# Binder variants against a Bacteroidales PIG-L family deacetylase

Target, a PIG-L family deacetylase from Bacteroidales: MNRREMLKASGTLLAGMTLFGPQALAAATTENPTDRKSSKSASKRKALVIGAHPDDPENVGGTMLLLREAGWDVAAVYMTRGEGGIKGKTGDEAAAIRTEEAIEACKILDVRPIFMTQIDGNTEINKERYAEMREVIAAEQPDLVITHWPIDGHPDHRVCSLLVYDAWRRLGYNFELYYFETMTGTQTQYFQPTDYVDISRVAERKHKAYFAHVSQNTTKSFARYHDRVERFRGLEFRCERAEAFVHLRRDTSDIEF

Starting minibinder: MYYLIIISPNTVIAFHSPDADPEMRRLIRELQAAPPEEKRRLAEKVRRYARENGDRLEIIYVS

Predicted starting complex, target first:
């Protein structure tokens, strides 16, 4: 091998790897190589499911279970503690009960509970609340956030949805944003799902977690609503049960008029 | 069309439209049913098909 071929090979290989590498390496390495022997050097992928009340993130319980099985860090984020959600109880009494129910549901789902500071039935949109939501999300550094579809009959669901949307914009669109429907089938309007997840294999465990919310009459609500919604999305997705989402992508927001 | 596929030894999660092209749906279900040693090969078939059809695809491997 002559000196010119060695120099050409060295330079050409480096230039060739550069020309071929970035996009091909990104495509080949968008999967973070998991090095289980060096956990100090890499963060797990992370998902947040952000709902207004105890039991709201559990609408995404199937997808949360699957993400956990795939090794993701997953947190259920509760904007309130459900203070107005139990007839005959004070706000503090309801919050204590529903917090314990949410913690039990999270144990069943194997996810972290996070509680924010808004009050059920008195949720707000203002500079302080925008900052609170943004700070919670920023501290977690998620790859994926799932929250309420914004056109929902419950005002607290709408507040939660808008606060998360603002955080997405202000944090530079640096996570994938998906919207979930409330599994009652009647609260969500104009929800045209773009993406589905087959949850059939984990559905029983999702339901057990939902049933941890005893104060919310969840066995009755499941039989009347959740069971039917999951099966209907399953029909659309050609499986027994599915969870449906709207994926909000940045590239659709670049349309100029 | 957009596809997000998360692959681990234990499971394959696919986020996609029910209107996905029939061949893509077949490839994804084959990947989901595959034993661990076949998952990378089948994932490459999915990636090639998505590229050939101008679909957007993100595959995340987790071990």
């Amino acid at each position: 091998m002559n000196r010119r071929e060695m120099l050409k090979a060295s330079g050409t290989l480096l230039a060739g790897m550069t020309l071929f590498g970035p996009q091909a390496l990104a495509a080949a390495t968008t999967e973070n190589p998991t090095d289980r022997k060096s956990s100090k050097s890499a963060s797990k992928r992370k998902a947040l499911v952000i709902g207004a009340h105890p039991d709201d993130p559990e609408n995404v319980g199937g997808t949360m279970l699957l993400l956990r099985e795939a090794g993701w860090d997953v947190a259920a984020v509760y904007m309130t503690r459900g203070e107005g959600g139990i007839k005959g109880k004070t706000g503090d009494e309801a919050a204590a009960i529903r917090t314990e129910e949410a913690i039990e549901a999270c144990k069943i789902l194997d996810v972290r509970p996070i509680f924010m500071t808004q009050i059920d039935g008195n949720t707000e949109i203002n500079k302080e609340r925008y900052a609170e939501m943004r700070e919670v999300i920023a501290a977690e550094q998620p790859d994926l956030v799932i929250t309420h579809w914004p056109i929902d009959g419950h005002p607290d669901h709408r507040v939660c949805s808008l606060l998360v949307y603002d955080a997405w914009r202000r944090l530079g669109y640096n996570f994938e944003l998906y919207y979930f429907e409330t599994m009652t089938g009647t609260q969500t309007q104009y929800f045209q799902p773009t993406d589905y997840v087959d949850i059939s294999r984990v559905a029983e465990r999702k339901h057990k977690a939902y049933f941890a919310h005893v104060s919310q009459n969840t066995t009755k609500s499941f039989a009347r609503y959740h069971d039917r919604v999951e099966r209907f999305r399953g029909l659309e997705f050609r499986c027994e049960r599915a969870e449906a989402f709207v994926h909000l992508r940045r590239d659709t927001s670049d349309i100029e008029f | 069309m957009y596809y997000l596929i998360i692959i681990s030894p234990n499971t394959v999660i696919a986020f996609h439209s029910p209107d996905a092209d029939p061949e893509m749906r077949r490839l994804i279900r084959e990947l989901q049913a595959a034993p661990p040693e076949e998952k990378r090969r089948l994932a490459e078939k999915v990636r090639r098909y998505a590229r050939e059809n101008g679909d957007r695809l993100e595959i995340i491997y987790v071990s």

None of these binders was made or assayed, and all structures and binding effects are predictions.

## 1. Positions 13 and 63

Mutating binder isoleucine 13 to phenylalanine and serine 63 to threonine was predicted to be harmful relative to the starting design, which remained the baseline. Ile13, in the second strand, had rested against the target's helical Leu66 and Leu67, whereas the terminal Ser63 had no lasting contact. The variant could not be placed reliably. An aromatic ring may have crowded the leucines, but the two mutations were not separated here.

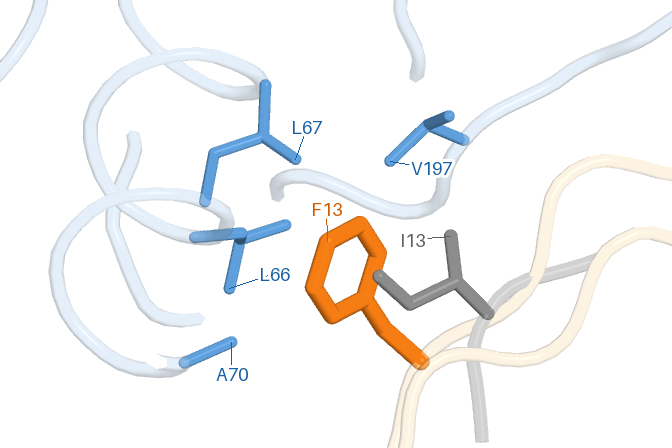
Isoleucine 13 (gray) to phenylalanine (orange), with target Leu66, Leu67, Ala70 and Val197 in blue. Here and below, any dashes link polar atoms that lie close in one sampled model; the discussion ignores those that don't recur across predictions.

## 2. Positions 29 and 56

Arginine 29 to proline with arginine 56 to asparagine was predicted to be harmful and was dropped. Binder Arg29, in the first helix, had hydrogen-bonded to the backbone of target Arg238. Binder Arg56, in the third strand, had formed a salt bridge with target Asp251 while lying near the like-charged Arg249. No dependable complex emerged. Proline cannot donate that hydrogen bond and tends to disrupt helices, and asparagine cannot form a salt bridge, so either could have contributed.

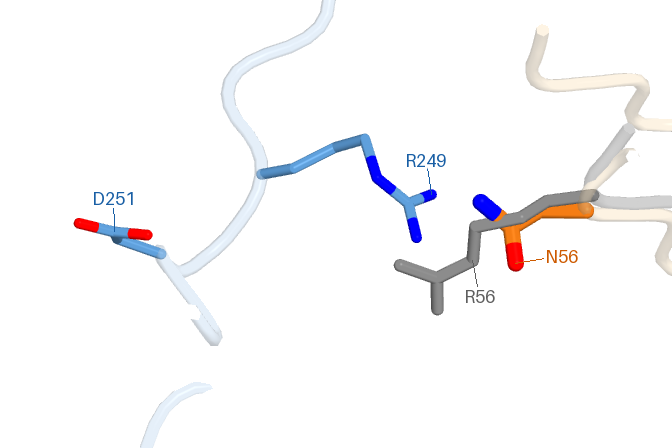
Arginine 56 to asparagine, with target Arg249 and Asp251.

## 3. Position 8

Serine 8 to lysine was predicted to be very harmful, and the baseline stood. The small serine, in the binder's first strand, had sat against target Ala70. With lysine the binding mode was uncertain, possibly because a long, charged side chain did not fit so close to the target helix.

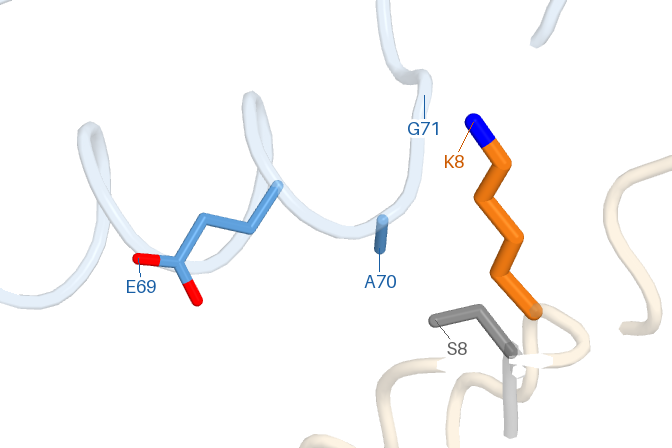
Serine 8 to lysine, with target Glu69, Ala70 and Gly71.

## 4. Position 14

Changing alanine 14 to leucine was predicted to be severely harmful, so alanine stayed. This second-strand residue had only grazed target Tyr196 and Val197, and the variant had no reliable placement. Such light contacts did not explain the loss, although extra bulk might have disturbed the binder's own packing.

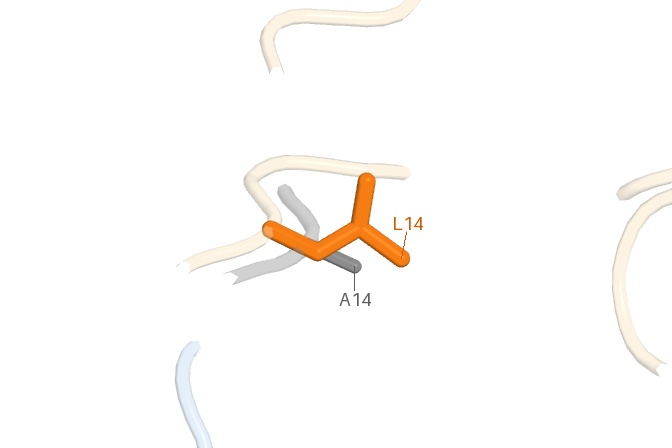
Alanine 14 to leucine, with no target residue near enough to be drawn.

## 5. Positions 60 and 63

The pairing of isoleucine 60 to leucine and serine 63 to threonine was predicted to be harmless, but offered no gain and was not kept. The binder shifted, yet Leu60 in its third strand lay against target Arg45 and Trp72 as isoleucine had. Binder position 63 still lacked a steady partner. The target patch apparently accepted either branched hydrocarbon.

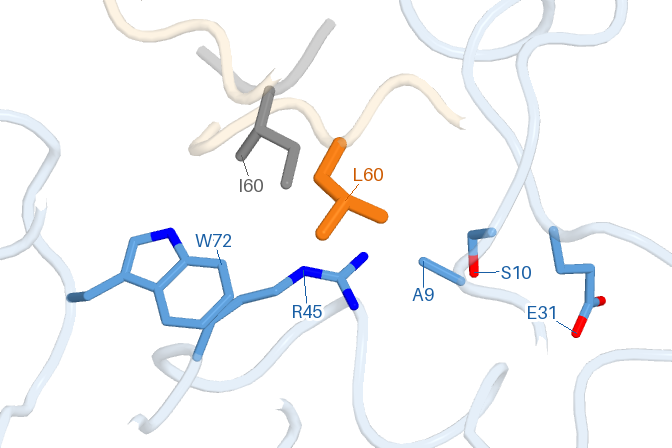
Isoleucine 60 to leucine, with target Ala9, Ser10, Glu31, Arg45 and Trp72.

## 6. Position 25

Arginine 25 to serine was predicted to be harmful and was set aside. Arg25, in the binder's first helix, had held its positive charge near target Arg238. The serine variant gave no trustworthy complex. Removing the like charge was evidently not enough, perhaps because serine was too short to offer packing and is less favorable in a helix.

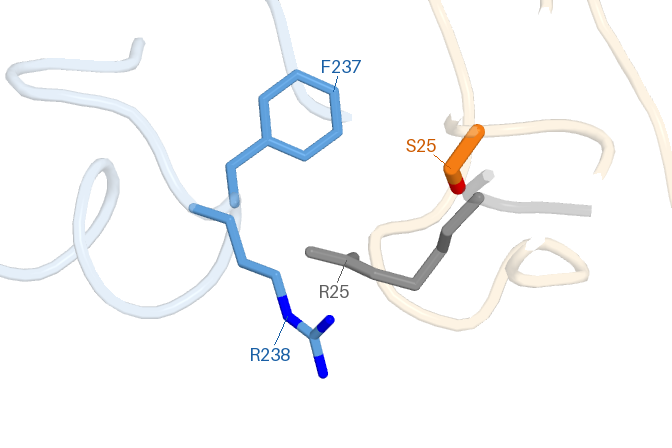
Arginine 25 to serine, with target Phe237 and Arg238.

## 7. Position 18

Proline 18 to isoleucine was predicted to be neutral, leaving the baseline unchanged. The proline, in a binder loop, had leaned on target Tyr196 and Phe237. Isoleucine kept both contacts and also reached target Glu236, suggesting that either nonpolar side chain could cover the aromatic pair and that the extra reach added little.

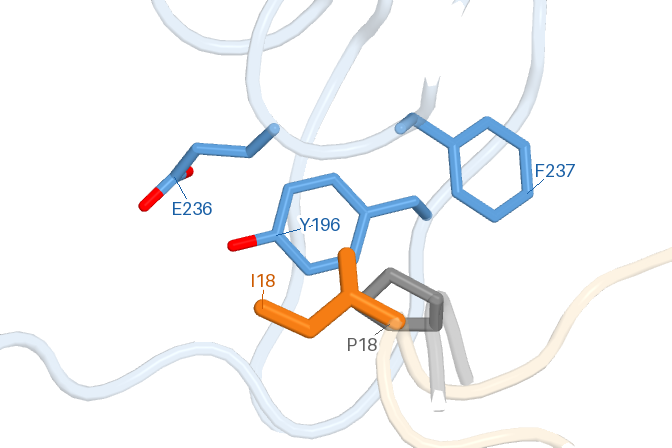
Proline 18 to isoleucine, with target Tyr196, Glu236 and Phe237.

## 8. Positions 14 and 60

Together, alanine 14 to threonine and isoleucine 60 to methionine were predicted to be harmful, and neither was retained. Binder Ala14 had brushed target Tyr196 and Val197, while binder Ile60 had contacted target Arg45 and Trp72. The new contacts could not be established. As in variant 4, position 14 may have had little room, although the flexible methionine could also have been responsible.

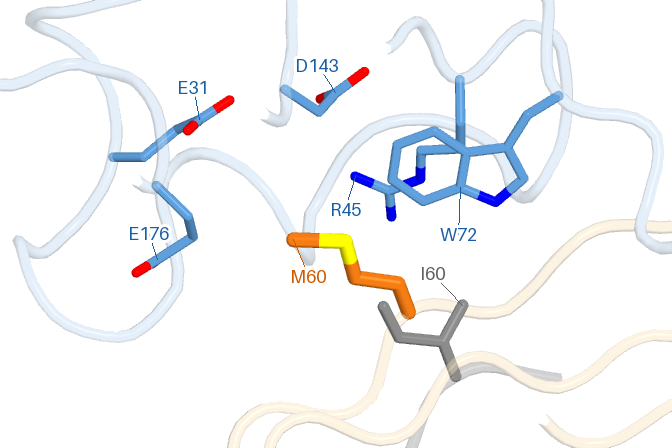
Isoleucine 60 to methionine, with target Glu31, Arg45, Trp72, Asp143 and Glu176.

## 9. Position 25

Arginine 25 to phenylalanine was predicted to be very helpful, and this variant became the baseline. The binder settled into a shifted position, with the new ring against target Phe237 and Arg238 where two positive charges had previously been close. An aromatic face suits both another ring and the flat cationic group of arginine. Since serine had also removed the charge, the gain probably depended on this added packing.

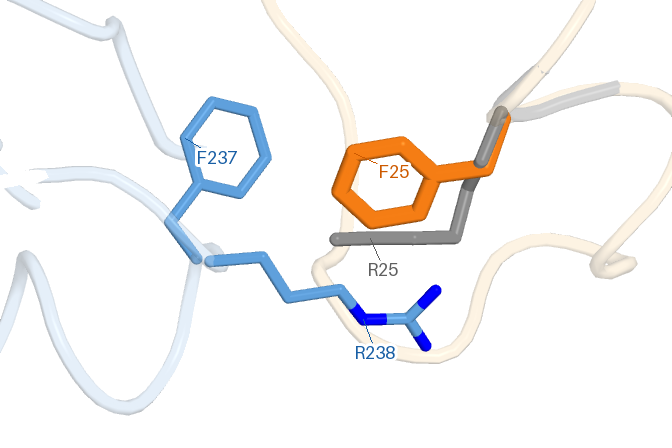
Arginine 25 to phenylalanine, with target Phe237 and Arg238 and the old binder superimposed on the new pose.

## 10. Position 13

On its own, isoleucine 13 to phenylalanine was predicted to be harmful and was rejected. The ring still met target Leu66 and Leu67, but the binder moved and its Asn10 lost a hydrogen bond to the backbone of target Glu69. Binder Arg47 gained a salt bridge with target Asp35, and the backbone of binder Leu57 gained a hydrogen bond to target Thr34. These additions apparently did not compensate for a poorer fit along the target helix.

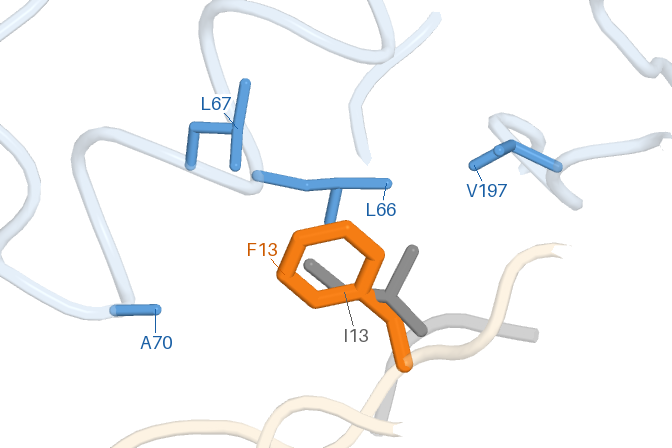
Isoleucine 13 to phenylalanine, with target Leu66, Leu67, Ala70 and Val197.

## 11. Position 25

A strongly harmful effect was predicted for phenylalanine 25 to methionine, so the ring was kept. Methionine only skimmed target Phe237 and Arg238, against which phenylalanine had packed. The binder also shifted, breaking the bond between its Asn10 and the target's Glu69 backbone. This suggested that the site needed a broad, flat side chain and that hydrophobicity alone was insufficient.

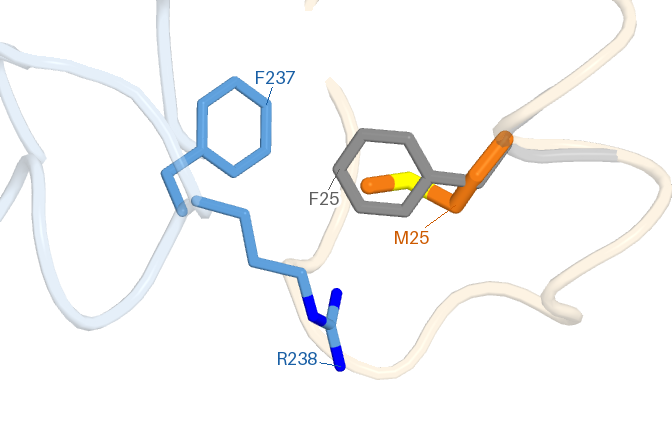
Phenylalanine 25 to methionine, with target Phe237 and Arg238 and the old binder overlaid on the new pose.

## 12. Positions 13 and 16

Isoleucine 13 to leucine combined with histidine 16 to arginine was predicted to be very harmful and was discarded. Binder Ile13 had covered target Leu66 and Leu67. His16, in the same strand, had paired backbone to backbone with target Tyr196 and rested on Phe237. The variant could not be positioned with confidence. A longer, charged arginine may have upset this pairing, or leucine may have suited the strand less well.

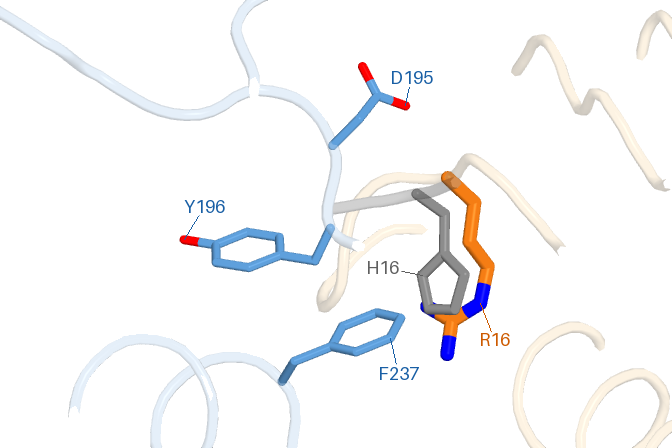
Histidine 16 to arginine, with target Asp195, Tyr196 and Phe237.

## 13. Positions 11 and 63

Threonine 11 to valine with serine 63 to aspartate was predicted to be helpful, and both entered the baseline. In the binder's second strand, Val11 preserved threonine's contacts with target Glu69 and Ala70 but gave up its hydrogen bond to target Arg201. Neither residue at binder position 63 had a persistent contact. Nonpolar packing on the alanine or the added negative charge could have helped, but neither mutation was tried alone.

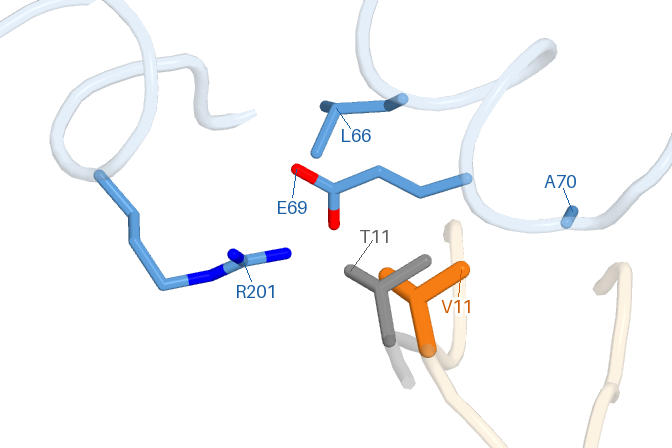
Threonine 11 to valine, with target Leu66, Glu69, Ala70 and Arg201.

## 14. Positions 15 and 56

The variant carrying phenylalanine 15 to asparagine and arginine 56 to isoleucine was predicted to be highly harmful and went no further. Phe15, in the binder's second strand, had nestled among target Thr63, Tyr178 and Val197. Binder Arg56 lay near target Arg249 and no longer had its salt bridge in this baseline. No reliable complex was obtained. Placing a small polar group in a largely hydrophobic site was the likelier cause, although the mutations were not separated.

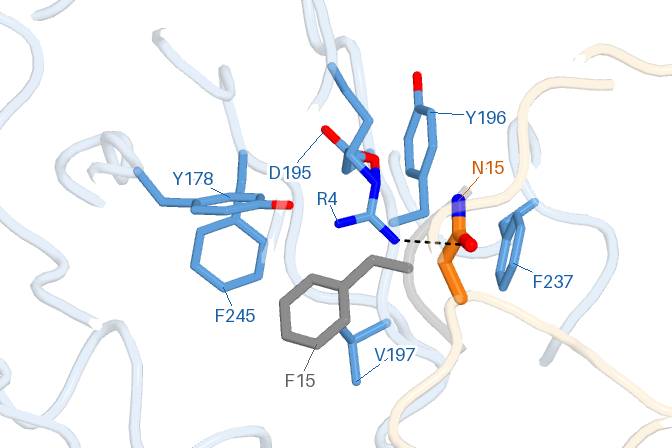
Phenylalanine 15 to asparagine, with target Arg4, Tyr178, Asp195, Tyr196, Val197, Phe237 and Phe245.

## 15. Positions 21 and 62

Aspartate 21 to proline and valine 62 to serine were jointly predicted to be helpful, giving a new baseline. Both lay in binder loops. Val62 had made only glancing contact with target Ala70 and Trp72, whereas serine hydrogen-bonded to the Ala70 backbone. Position 21 had no stable target contact before or after. The gain could have come from the new bond, from proline stiffening its loop, or from both.

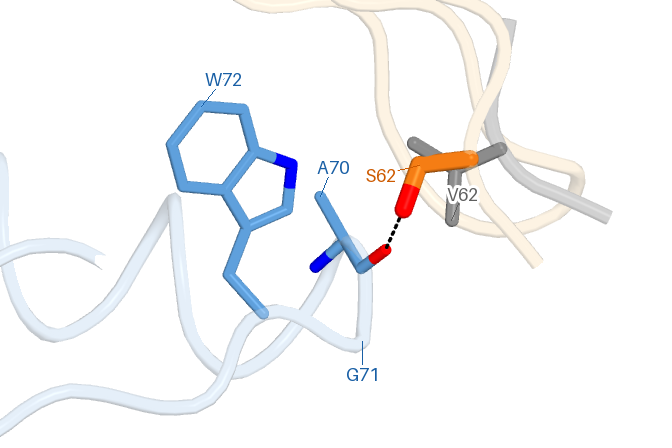
Valine 62 to serine, with target Ala70, Gly71 and Trp72.

## 16. Position 62

Serine 62 to methionine was predicted to be harmless without being an improvement, and serine remained. Methionine exchanged the hydrogen bond to the target's Ala70 backbone for packing against target Ala42, Arg45, Gly71 and Trp72. The two kinds of contact may have been of similar value, or this position may have mattered little.

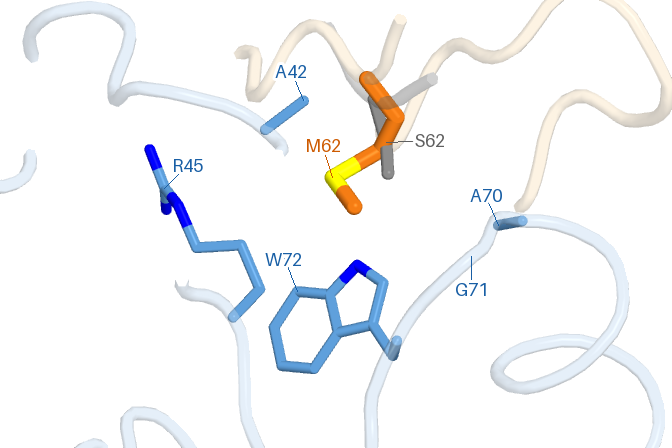
Serine 62 to methionine, with target Ala42, Arg45, Ala70, Gly71 and Trp72.

## 17. Positions 11 and 58

Valine 11 to tyrosine with glutamate 58 to arginine was predicted to be harmful and was not adopted. Binder Tyr11 kept contact with target Glu69 but traded Ala70 for Arg201, and binder Asn10 lost its bond to the Glu69 backbone. In the third strand, Arg58 replaced a like-charge pairing with target Glu176 by a salt bridge, but approached the target's positive Arg45. Binder Tyr2 also gained a hydrogen bond to Glu176. The bulk of Tyr11 or the new repulsion may have outweighed these gains.

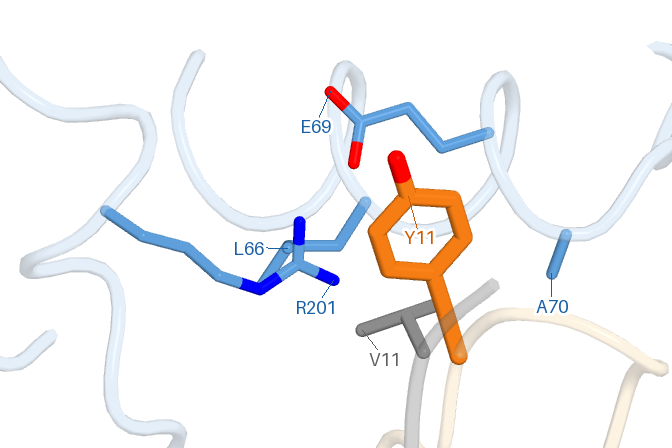
Valine 11 to tyrosine, with target Leu66, Glu69, Ala70 and Arg201.

## Final design and target preferences

Variant 15 was the best overall and was predicted to bind far better than the start. It carried arginine 25 to phenylalanine, threonine 11 to valine, serine 63 to aspartate, aspartate 21 to proline and valine 62 to serine.

Final sequence: MYYLIIISPNVVIAFHSPDAPPEMFRLIRELQAAPPEEKRRLAEKVRRYARENGDRLEIIYSD

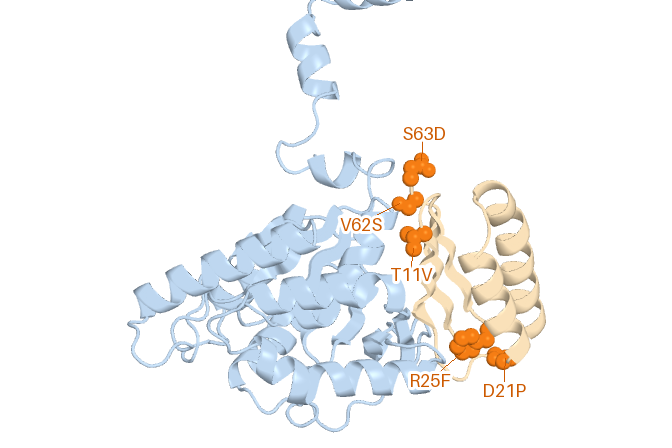
The final complex, with the target pale blue, the binder pale orange and side chains that differ from the start as orange spheres.

The predictions favored a binder whose His16 and Ser17 paired through their backbones with target Tyr196 and Thr194, supported by aromatic side chains. Binder Phe15 occupied the site formed by target Thr63, Tyr178, Val197 and Phe245. Binder Phe25, the clearest single gain, covered target Phe237 and Arg238, beside backbone hydrogen bonds from binder Arg29. Along the target helix from Leu66 to Ala70, the preferred binder residues were compact: Ser8, Val11 and Ile13. Binder positions 18, 60 and 62 tolerated some nonpolar alternatives.

The predictions disfavored lysine at binder position 8, phenylalanine at 13, leucine at 14, and arginine, serine or methionine at 25. Replacing Phe15, His16 or Arg29, or enlarging Val11, also appeared risky, though only on the evidence of paired mutations. New salt bridges did not rescue variants that lost the bond from binder Asn10 to target Glu69, so the predictions favored preserving a close fit along that helix over adding polar contacts elsewhere.